The target is a winged helix-turn-helix transcriptional regulator from Rhodobacterales: MLDDSDRRLLRHLQADPEQSMAALSTATGIPVATCYKRRDRLREQGVLRGQRMVLNWPALGFTVEVSLRVTLDKTNPRAFDEFLTAARDVPEVTEIQTFLGRVDVRLTVIARTMPHYQEIYRARILTLPHIADIEALMHVATIKDAEALPI

The starting design was an 81-residue minibinder: SKEERKKKARKKMKEAFEFAKEEMKDFDVDSVDDLLVKALEQLKDYDGDDIWFEFRQNLKNKSAKFAIIFGDVVLEVSGSR

This is the structural model for those sequences.
């Protein structure tokens, strides 16, 4: 069970995950020793799963981002499993989601240039098993990319 | 800004047309270059920055479609092989 102090701790950890425990204690009003204990408990409980570096893809030369909407040929009962297994192995695919509806799977593909994307599309996407229909939506801009949970 | 988003969107438009032209070269379609000319002409009067590109392939019937959408305008080509 999360109490109000746990939620306050998590909000500040989301905002500044690299702050010292002393700074976290000051920001939350929670004693330092309690901050350590609560953080460790939240990690043990799986609520706090970790942290990772978030890279600026365009600064690294990835200037193309495409959202693919895939409808599978589901005459084979293993179509989803075989498609997802193969798609997971494509390095340039950064997101995969499944849906209930006309679209079965959405992939996000990144590439350095449009010719690079075209090579990925032909060699690594169109070769995935069981594709019946595929629609590419080419990203113009990301308007919001919020990662903080409204705790 | 709005002007920066419009410039970026127009740059991406030309990239999307080059992609579509290459991918559709073996399909029985009207010229993708002619579609670009039409799009550039109509964009002169378009004051918005919301420009969408769609490329769709149906692998069962071997057909493809490329579309650009902005404001009330939809310009597209399609074909099969």
């Amino acid at each position: 069970m999360l109490d109000d102090s746990d939620r306050r701790l998590l909000r500040h950890l989301q905002a500044d995950p690299e702050q010292s425990m002393a700074a976290l204690s000051t920001a939350t009003g929670i004693p330092v020793a309690t901050c350590y204990k609560r953080r460790d408990r939240l990690r043990e409980q799986g609520v706090l799963r970790g942290q990772r570096m978030v890279l600026n893809w365009p600064a690294l030369g990835f200037t193309v981002e495409v959202s693919l909407r895939v409808t599978l040929d589901k005459t084979n009962p293993r179509a989803f499993d075989e498609f997802l297994t193969a798609a997971r192995d494509v390095p340039e695919v950064t997101e995969i989601q499944t849906f209930l509806g006309r679209v079965d799977v959405r992939l996000t593909v990144i590439a350095r240039t449009m010719p690079h994307y075209q090579e990925i599309y032909r060699a690594r996407i169109l070769t995935l098993p069981h594709i019946a229909d595929i629609e590419a939506l080419m990203h113009v801009a990301t308007i919001k990319d919020a990662e903080a949970l409204p705790i | 800004s709005k002007e920066e988003r419009k410039k970026k969107a127009r740059k991406k438009m030309k990239e999307a047309f080059e992609f579509a032209k290459e991918e559709m070269k073996d399909f029985d379609v009207d010229s993708v270059d002619d579609l670009l000319v039409k799009a550039l002409e109509q964009l002169k009067d378009y004051d918005g920055d919301d420009i969408w590109f769609e490329f769709r392939q149906n692998l069962k019937n071997k057909s493809a479609k490329f579309a650009i959408i902005f404001g009330d305008v939809v310009l597209e080509v399609s074909g099969s092989r």

All structures and binding effects described here were inferred by computation, not observed in experiments.

The site combined a target strand, running from about A132 to T142, with a helix bearing M114, Y117, Q118, Y121 and R122. The binder's first strand paired with the target strand through backbone hydrogen bonds, while its first helix laid F19 and E23 against the target helix.

## Variant 1: R56H+N58M

Both swaps replaced binder residues that engaged target D133, R56 through a salt bridge and N58 through a hydrogen bond. Predicted binding was much weaker, and the starting design was kept. The model could not place the variant reliably. Losing both partners of D133 may have been responsible, though the swaps could not be judged separately.

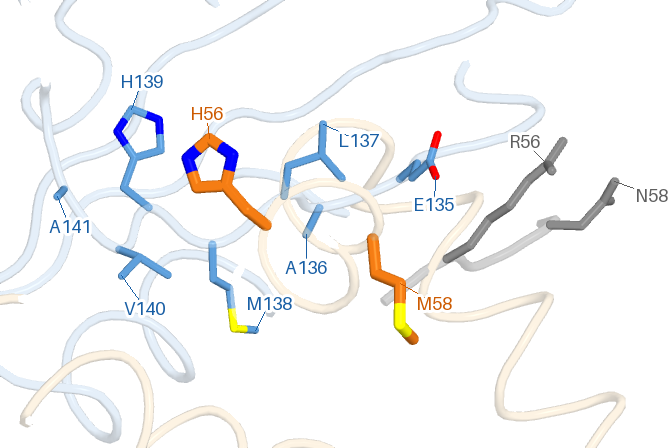
R56H+N58M is overlaid on the earlier pose beside target E135 to A141, with old side chains in gray, new ones in orange and target residues in blue. Throughout, dashed lines are the polar contacts of just the one model drawn; some don't hold up in repeat predictions, and the text doesn't count them.

## Variant 2: E54R+Q57R

Binder E54 lay against target L137 and the like-charged E135. Binder Q57 hydrogen-bonded to target Y121 and paired with the backbone of I134. The swaps were predicted to boost binding, making this the best design so far. R54 still touched target L137, and R57 kept the backbone bond while resting against target I134. Relief of the repulsion with E135 was a plausible reason, although neither swap was tested alone.

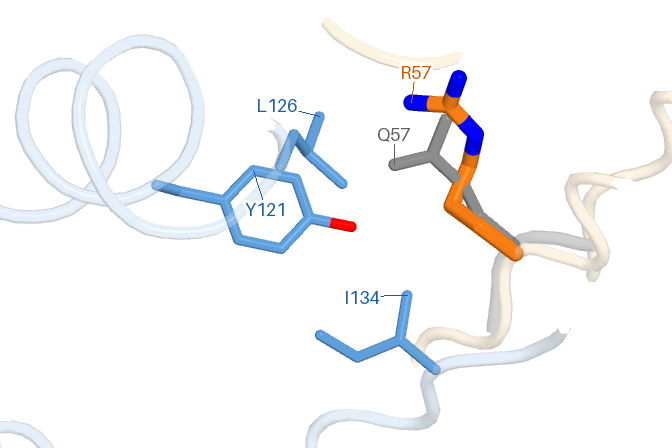
Q57R is shown with target Y121, L126 and I134.

## Variant 3: R57F

Phenylalanine next replaced the arginine beside target I134. By the model, this variant was far less likely to bind, and it was dropped. No dependable pose emerged. Glutamine and arginine are both flexible with polar ends, so a rigid aromatic ring may have fitted this position poorly.

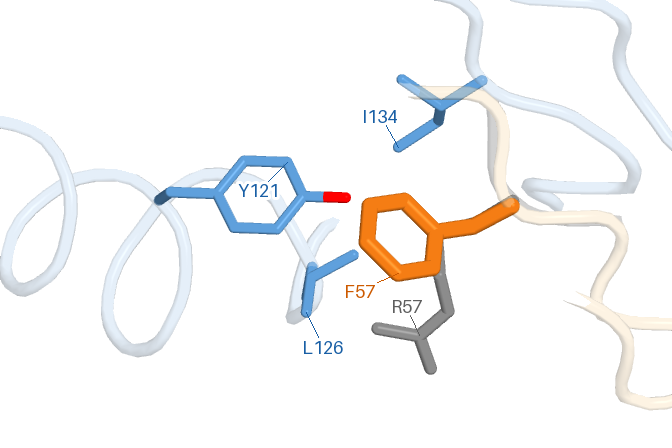
R57F is shown with target Y121, L126 and I134.

## Variant 4: D28G+V32I

These two binder loop residues had no lasting contact with the target. Predicted binding became much stronger, and both swaps were carried forward. The new residues also stayed off the interface, but binder D26 gained a salt bridge with target R122 as E22 lost one, and binder I51 gained packing and a backbone bond with target V140. The effect was presumably indirect, perhaps through glycine's backbone freedom or isoleucine's packing within the binder.

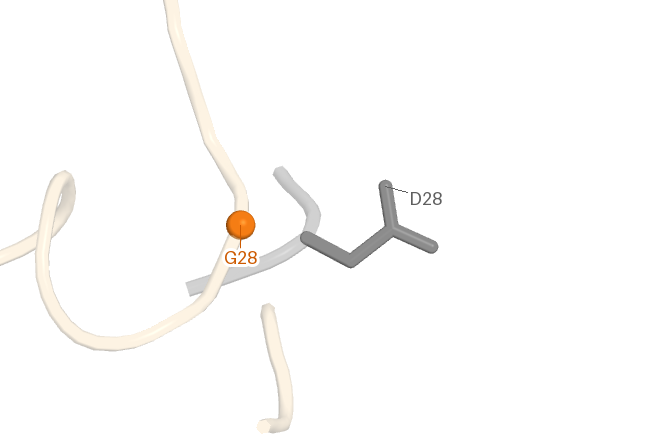
D28G is shown, with no target residue near enough to draw.

## Variant 5: F53Y

Binder F53 rested against target M138 and paired with its backbone. Adding a hydroxyl was predicted to diminish binding sharply, so phenylalanine stayed. Y53 kept both contacts and also touched target V140, but binder I51 lost its packing there. A polar group may have been costly among these nonpolar side chains.

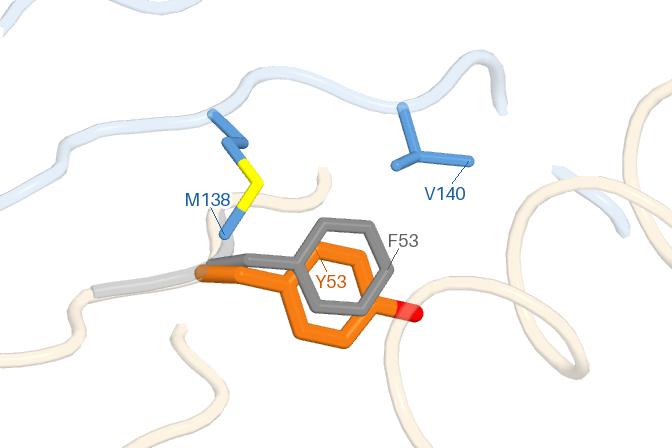
F53Y is shown with target M138 and V140, the old binder overlaid on the new pose.

## Variant 6: I51R+R56H

Binder I51 held target V140 by side chain and backbone, while R56 formed the salt bridge with target D133. The variant was much less likely to bind, by the model, and was set aside. R51 only grazed V140, H56 made a hydrogen bond in place of the salt bridge, and binder W52 lost its packing on target L137, M138 and H139. Either swap could have loosened the strand pairing.

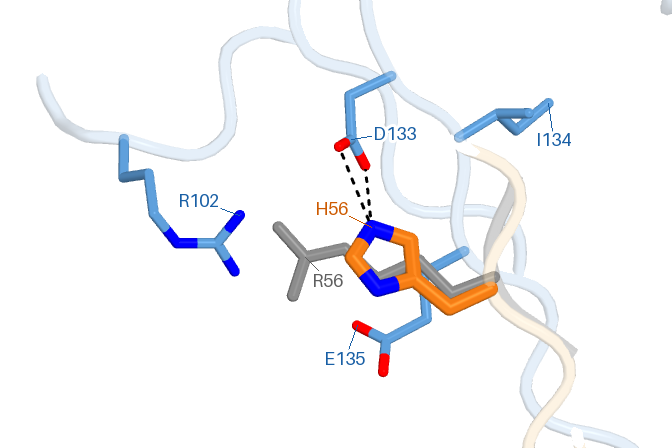
R56H is shown with target R102, D133, I134 and E135.

## Variant 7: D45K

This swap reversed a charge in the binder's second helix, where D45 had no persistent target contact. Predicted binding was essentially unchanged, and the swap was not adopted. K45 likewise stayed clear of the target, which probably explained the indifference, although binder K12 gained a hydrogen bond to the backbone of target H139.

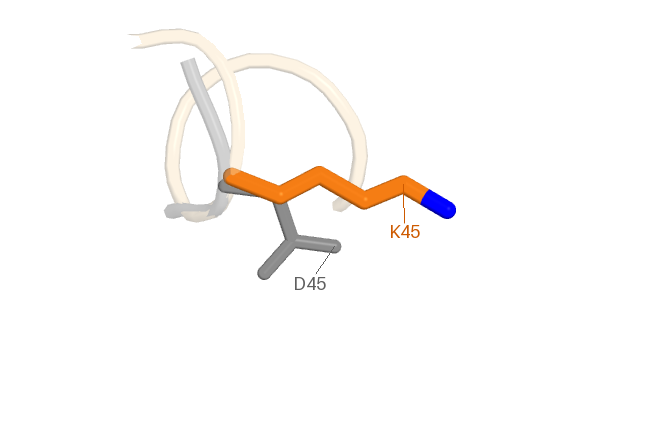
D45K is shown, with no target residue within drawing range.

## Variant 8: D50S

At the start of the binder strand, D50 hydrogen-bonded to target H139. Serine was predicted to diminish binding, and aspartate was retained. S50 made no stable contact with the target, suggesting that the longer, charged side chain was better able to engage the histidine.

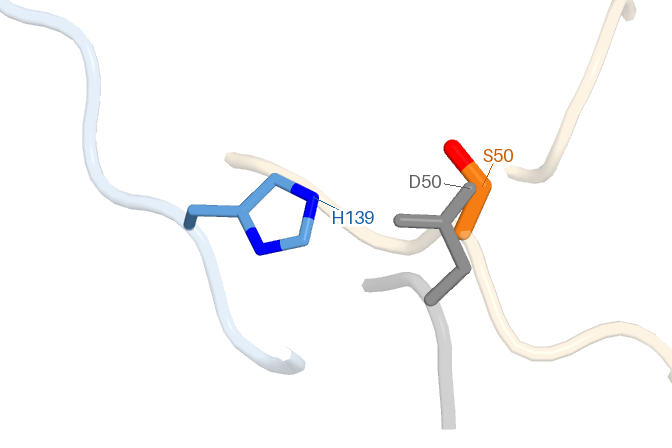
D50S is shown with target H139.

## Variant 9: D50V+N58A

These swaps replaced the hydrogen-bond partners of target H139 and D133, respectively. Predicted binding was far weaker, and neither swap was kept. V50 had no lasting contact, and A58 only brushed target A132 and D133. Binder I51 also lost its backbone bond to target V140, and W52 lost some packing. Removing polar links at both ends may have let the strand fray.

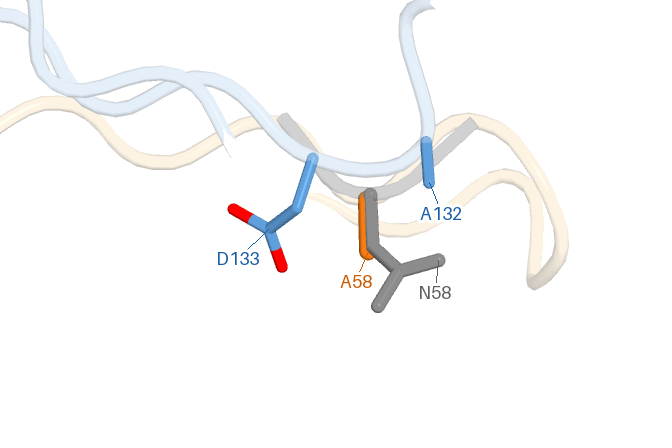
N58A is shown with target A132 and D133.

## Variant 10: I51N+L59W

Binder I51 sat against target V140, while L59 touched target I131 and paired with the backbone of A132. Together the swaps were predicted to diminish binding greatly, and they were discarded. W59 spread across target L126 and I131 to I134, but N51 scarcely reached V140, and binder W52 and F55 lost packing. The tryptophan's wider contact apparently did not offset these losses and may have helped cause them.

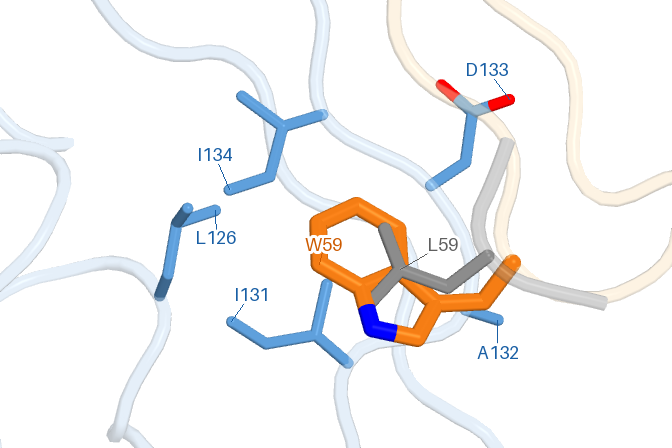
L59W is shown with target L126, I131, A132, D133 and I134.

## Variant 11: K12L+W52K

Binder K12 touched target V140, and W52 covered target L137, M138, H139 and I143. By the model, the variant was less likely to bind, leaving the best design so far in place. L12 still touched V140, but K52 found no regular partner and binder I51 lost its hold on V140. Loss of the broad aromatic surface was the likelier cause, though it was not isolated.

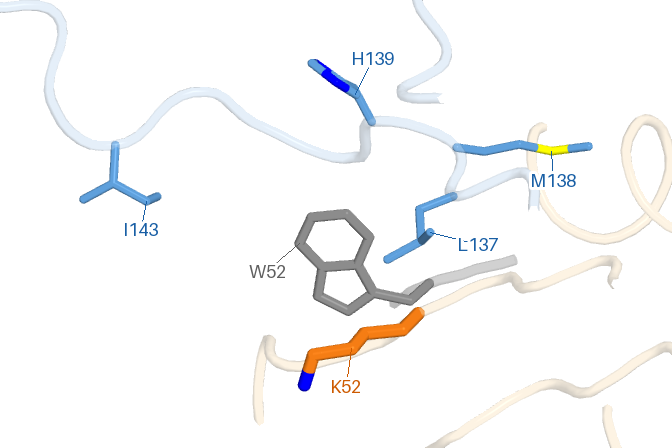
W52K is shown with target L137, M138, H139 and I143.

## Variant 12: K12Y+F53W

Larger aromatic residues replaced binder K12, beside target V140, and F53, beside target M138. Predicted binding was weaker, so both original residues stayed. Y12 added contact with M138, and W53 reached target M114 and A136, while binder R54 lost a salt bridge it had been making with target E135. The contacts did not clearly explain the outcome, but crowding around M138 was possible.

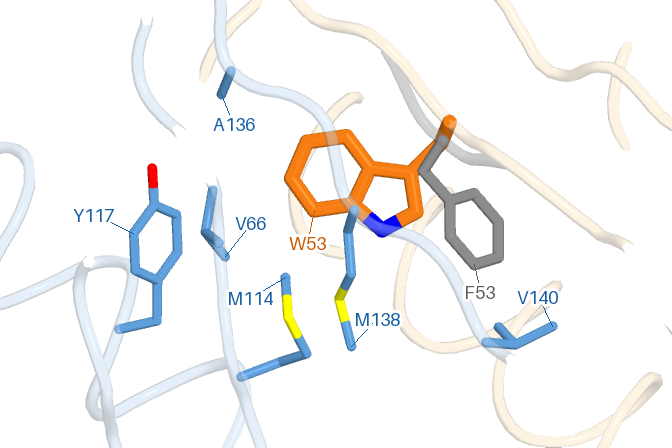
F53W is shown with target V66, M114, Y117, A136, M138 and V140.

## Variant 13: E23T+N58D

Binder E23 hydrogen-bonded to target Q118, lay against Y121 and formed a salt bridge with R122. Binder N58 hydrogen-bonded to target D133. The pair was predicted to diminish binding severely and was rejected. The model found no trustworthy pose. Threonine is short and uncharged, and aspartate would bring a like charge next to D133, so either could have been responsible.

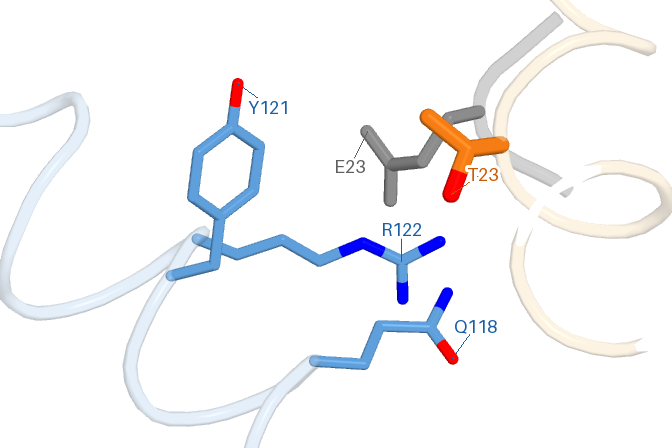
E23T is shown with target Q118, Y121 and R122.

## Variant 14: F19W+E22S

Binder F19 nestled among target M114, Y117, Q118 and Y121, whereas E22 only skimmed Q118 and R122. The model made this variant far less likely to bind, and it was not kept. S22 gained a hydrogen bond to Q118, and W19 reached target A136 and M138 but left Y121. Binder E23 also lost contact with Y121, and I51 lost its backbone bond to target V140. The larger ring may have displaced the binder, although a role for S22 could not be excluded.

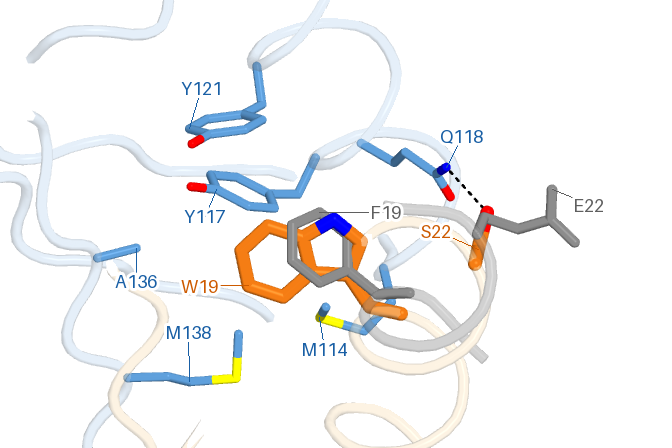
F19W+E22S is shown with target M114, Y117, Q118, Y121, A136 and M138.

## Variant 15: Q42Y

Q42, in the binder's second helix, made no sustained contact with the target. With tyrosine there, predicted binding was stronger, and this became the best design so far. Y42 also stayed off the target, yet binder R5 now touched target D145, binder D49 paired with the backbone of target I143, and binder D50 rested against target H139. The tyrosine may have steadied this end of the binder from within.

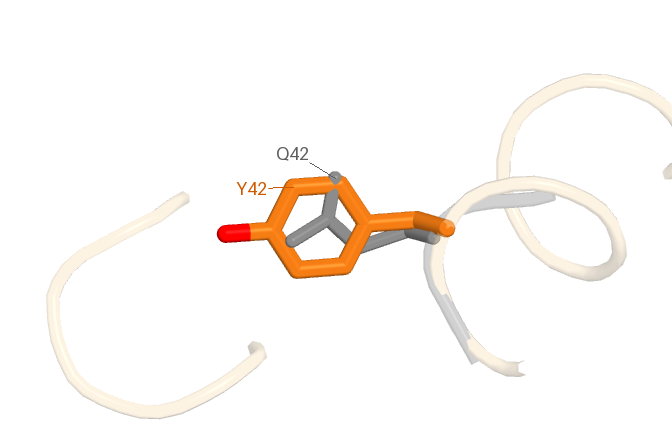
Q42Y is shown with the old binder overlaid on the new pose and no target residue close enough to draw.

## Variant 16: L59P

Binder L59 touched target I131 and made a backbone hydrogen bond with A132. Proline was predicted to diminish binding, so leucine remained. P59 still touched I131, but the backbone bond disappeared, probably because proline has no amide hydrogen to donate. Binder R5 and D26 also lost their salt bridges with target D145 and R122, respectively, despite some new contacts elsewhere.

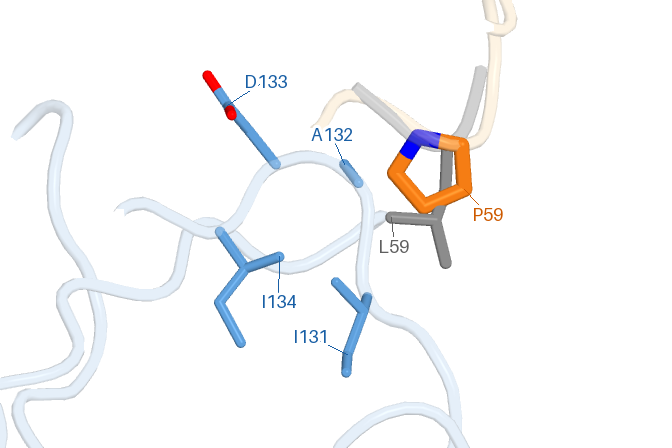
L59P is shown with target I131, A132, D133 and I134.

The best design overall was variant 15, carrying D28G+V32I+Q42Y+E54R+Q57R: SKEERKKKARKKMKEAFEFAKEEMKDFGVDSIDDLLVKALEYLKDYDGDDIWFRFRRNLKNKSAKFAIIFGDVVLEVSGSR

Its predicted binding was much stronger than that of the starting design, and its interface was modelled with confidence.

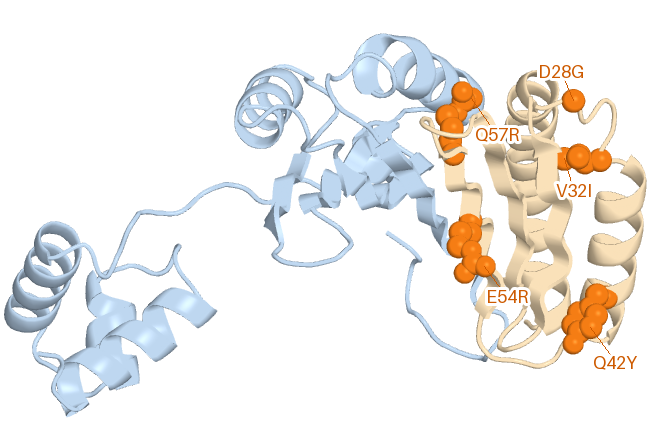
The final complex is shown with the target in pale blue, the binder in pale orange and the side chains that differ from the start as orange spheres.

For this target, the predictions favored an extended strand pairing, with binder D49, I51, F53, F55, R57 and L59 bonded to the target backbone between I143 and A132. Hydrophobic side chains suited the nonpolar stretch, with binder I51 against target V140, W52 across L137 to H139, and F53 against M138. Near the acidic target residues D133 and E135, the preferred binder had arginine at 54 and 56 and asparagine at 58. It also had a flexible, polar-ended side chain at 57 and aspartate at 50, beside target H139. Against the target helix, it used F19 for packing and the acidic E23 and D26 to meet target R122.

The predictions argued against proline at binder position 59, phenylalanine at 57 and tyrosine at 53. They also disfavored polar residues at 51 and 52 and tryptophan at 19, 53 and 59, though these were tested only in pairs. Extra contact alone did not ensure stronger predicted binding, whereas some swaps away from the interface boosted it, apparently by helping the binder present its strand and helix.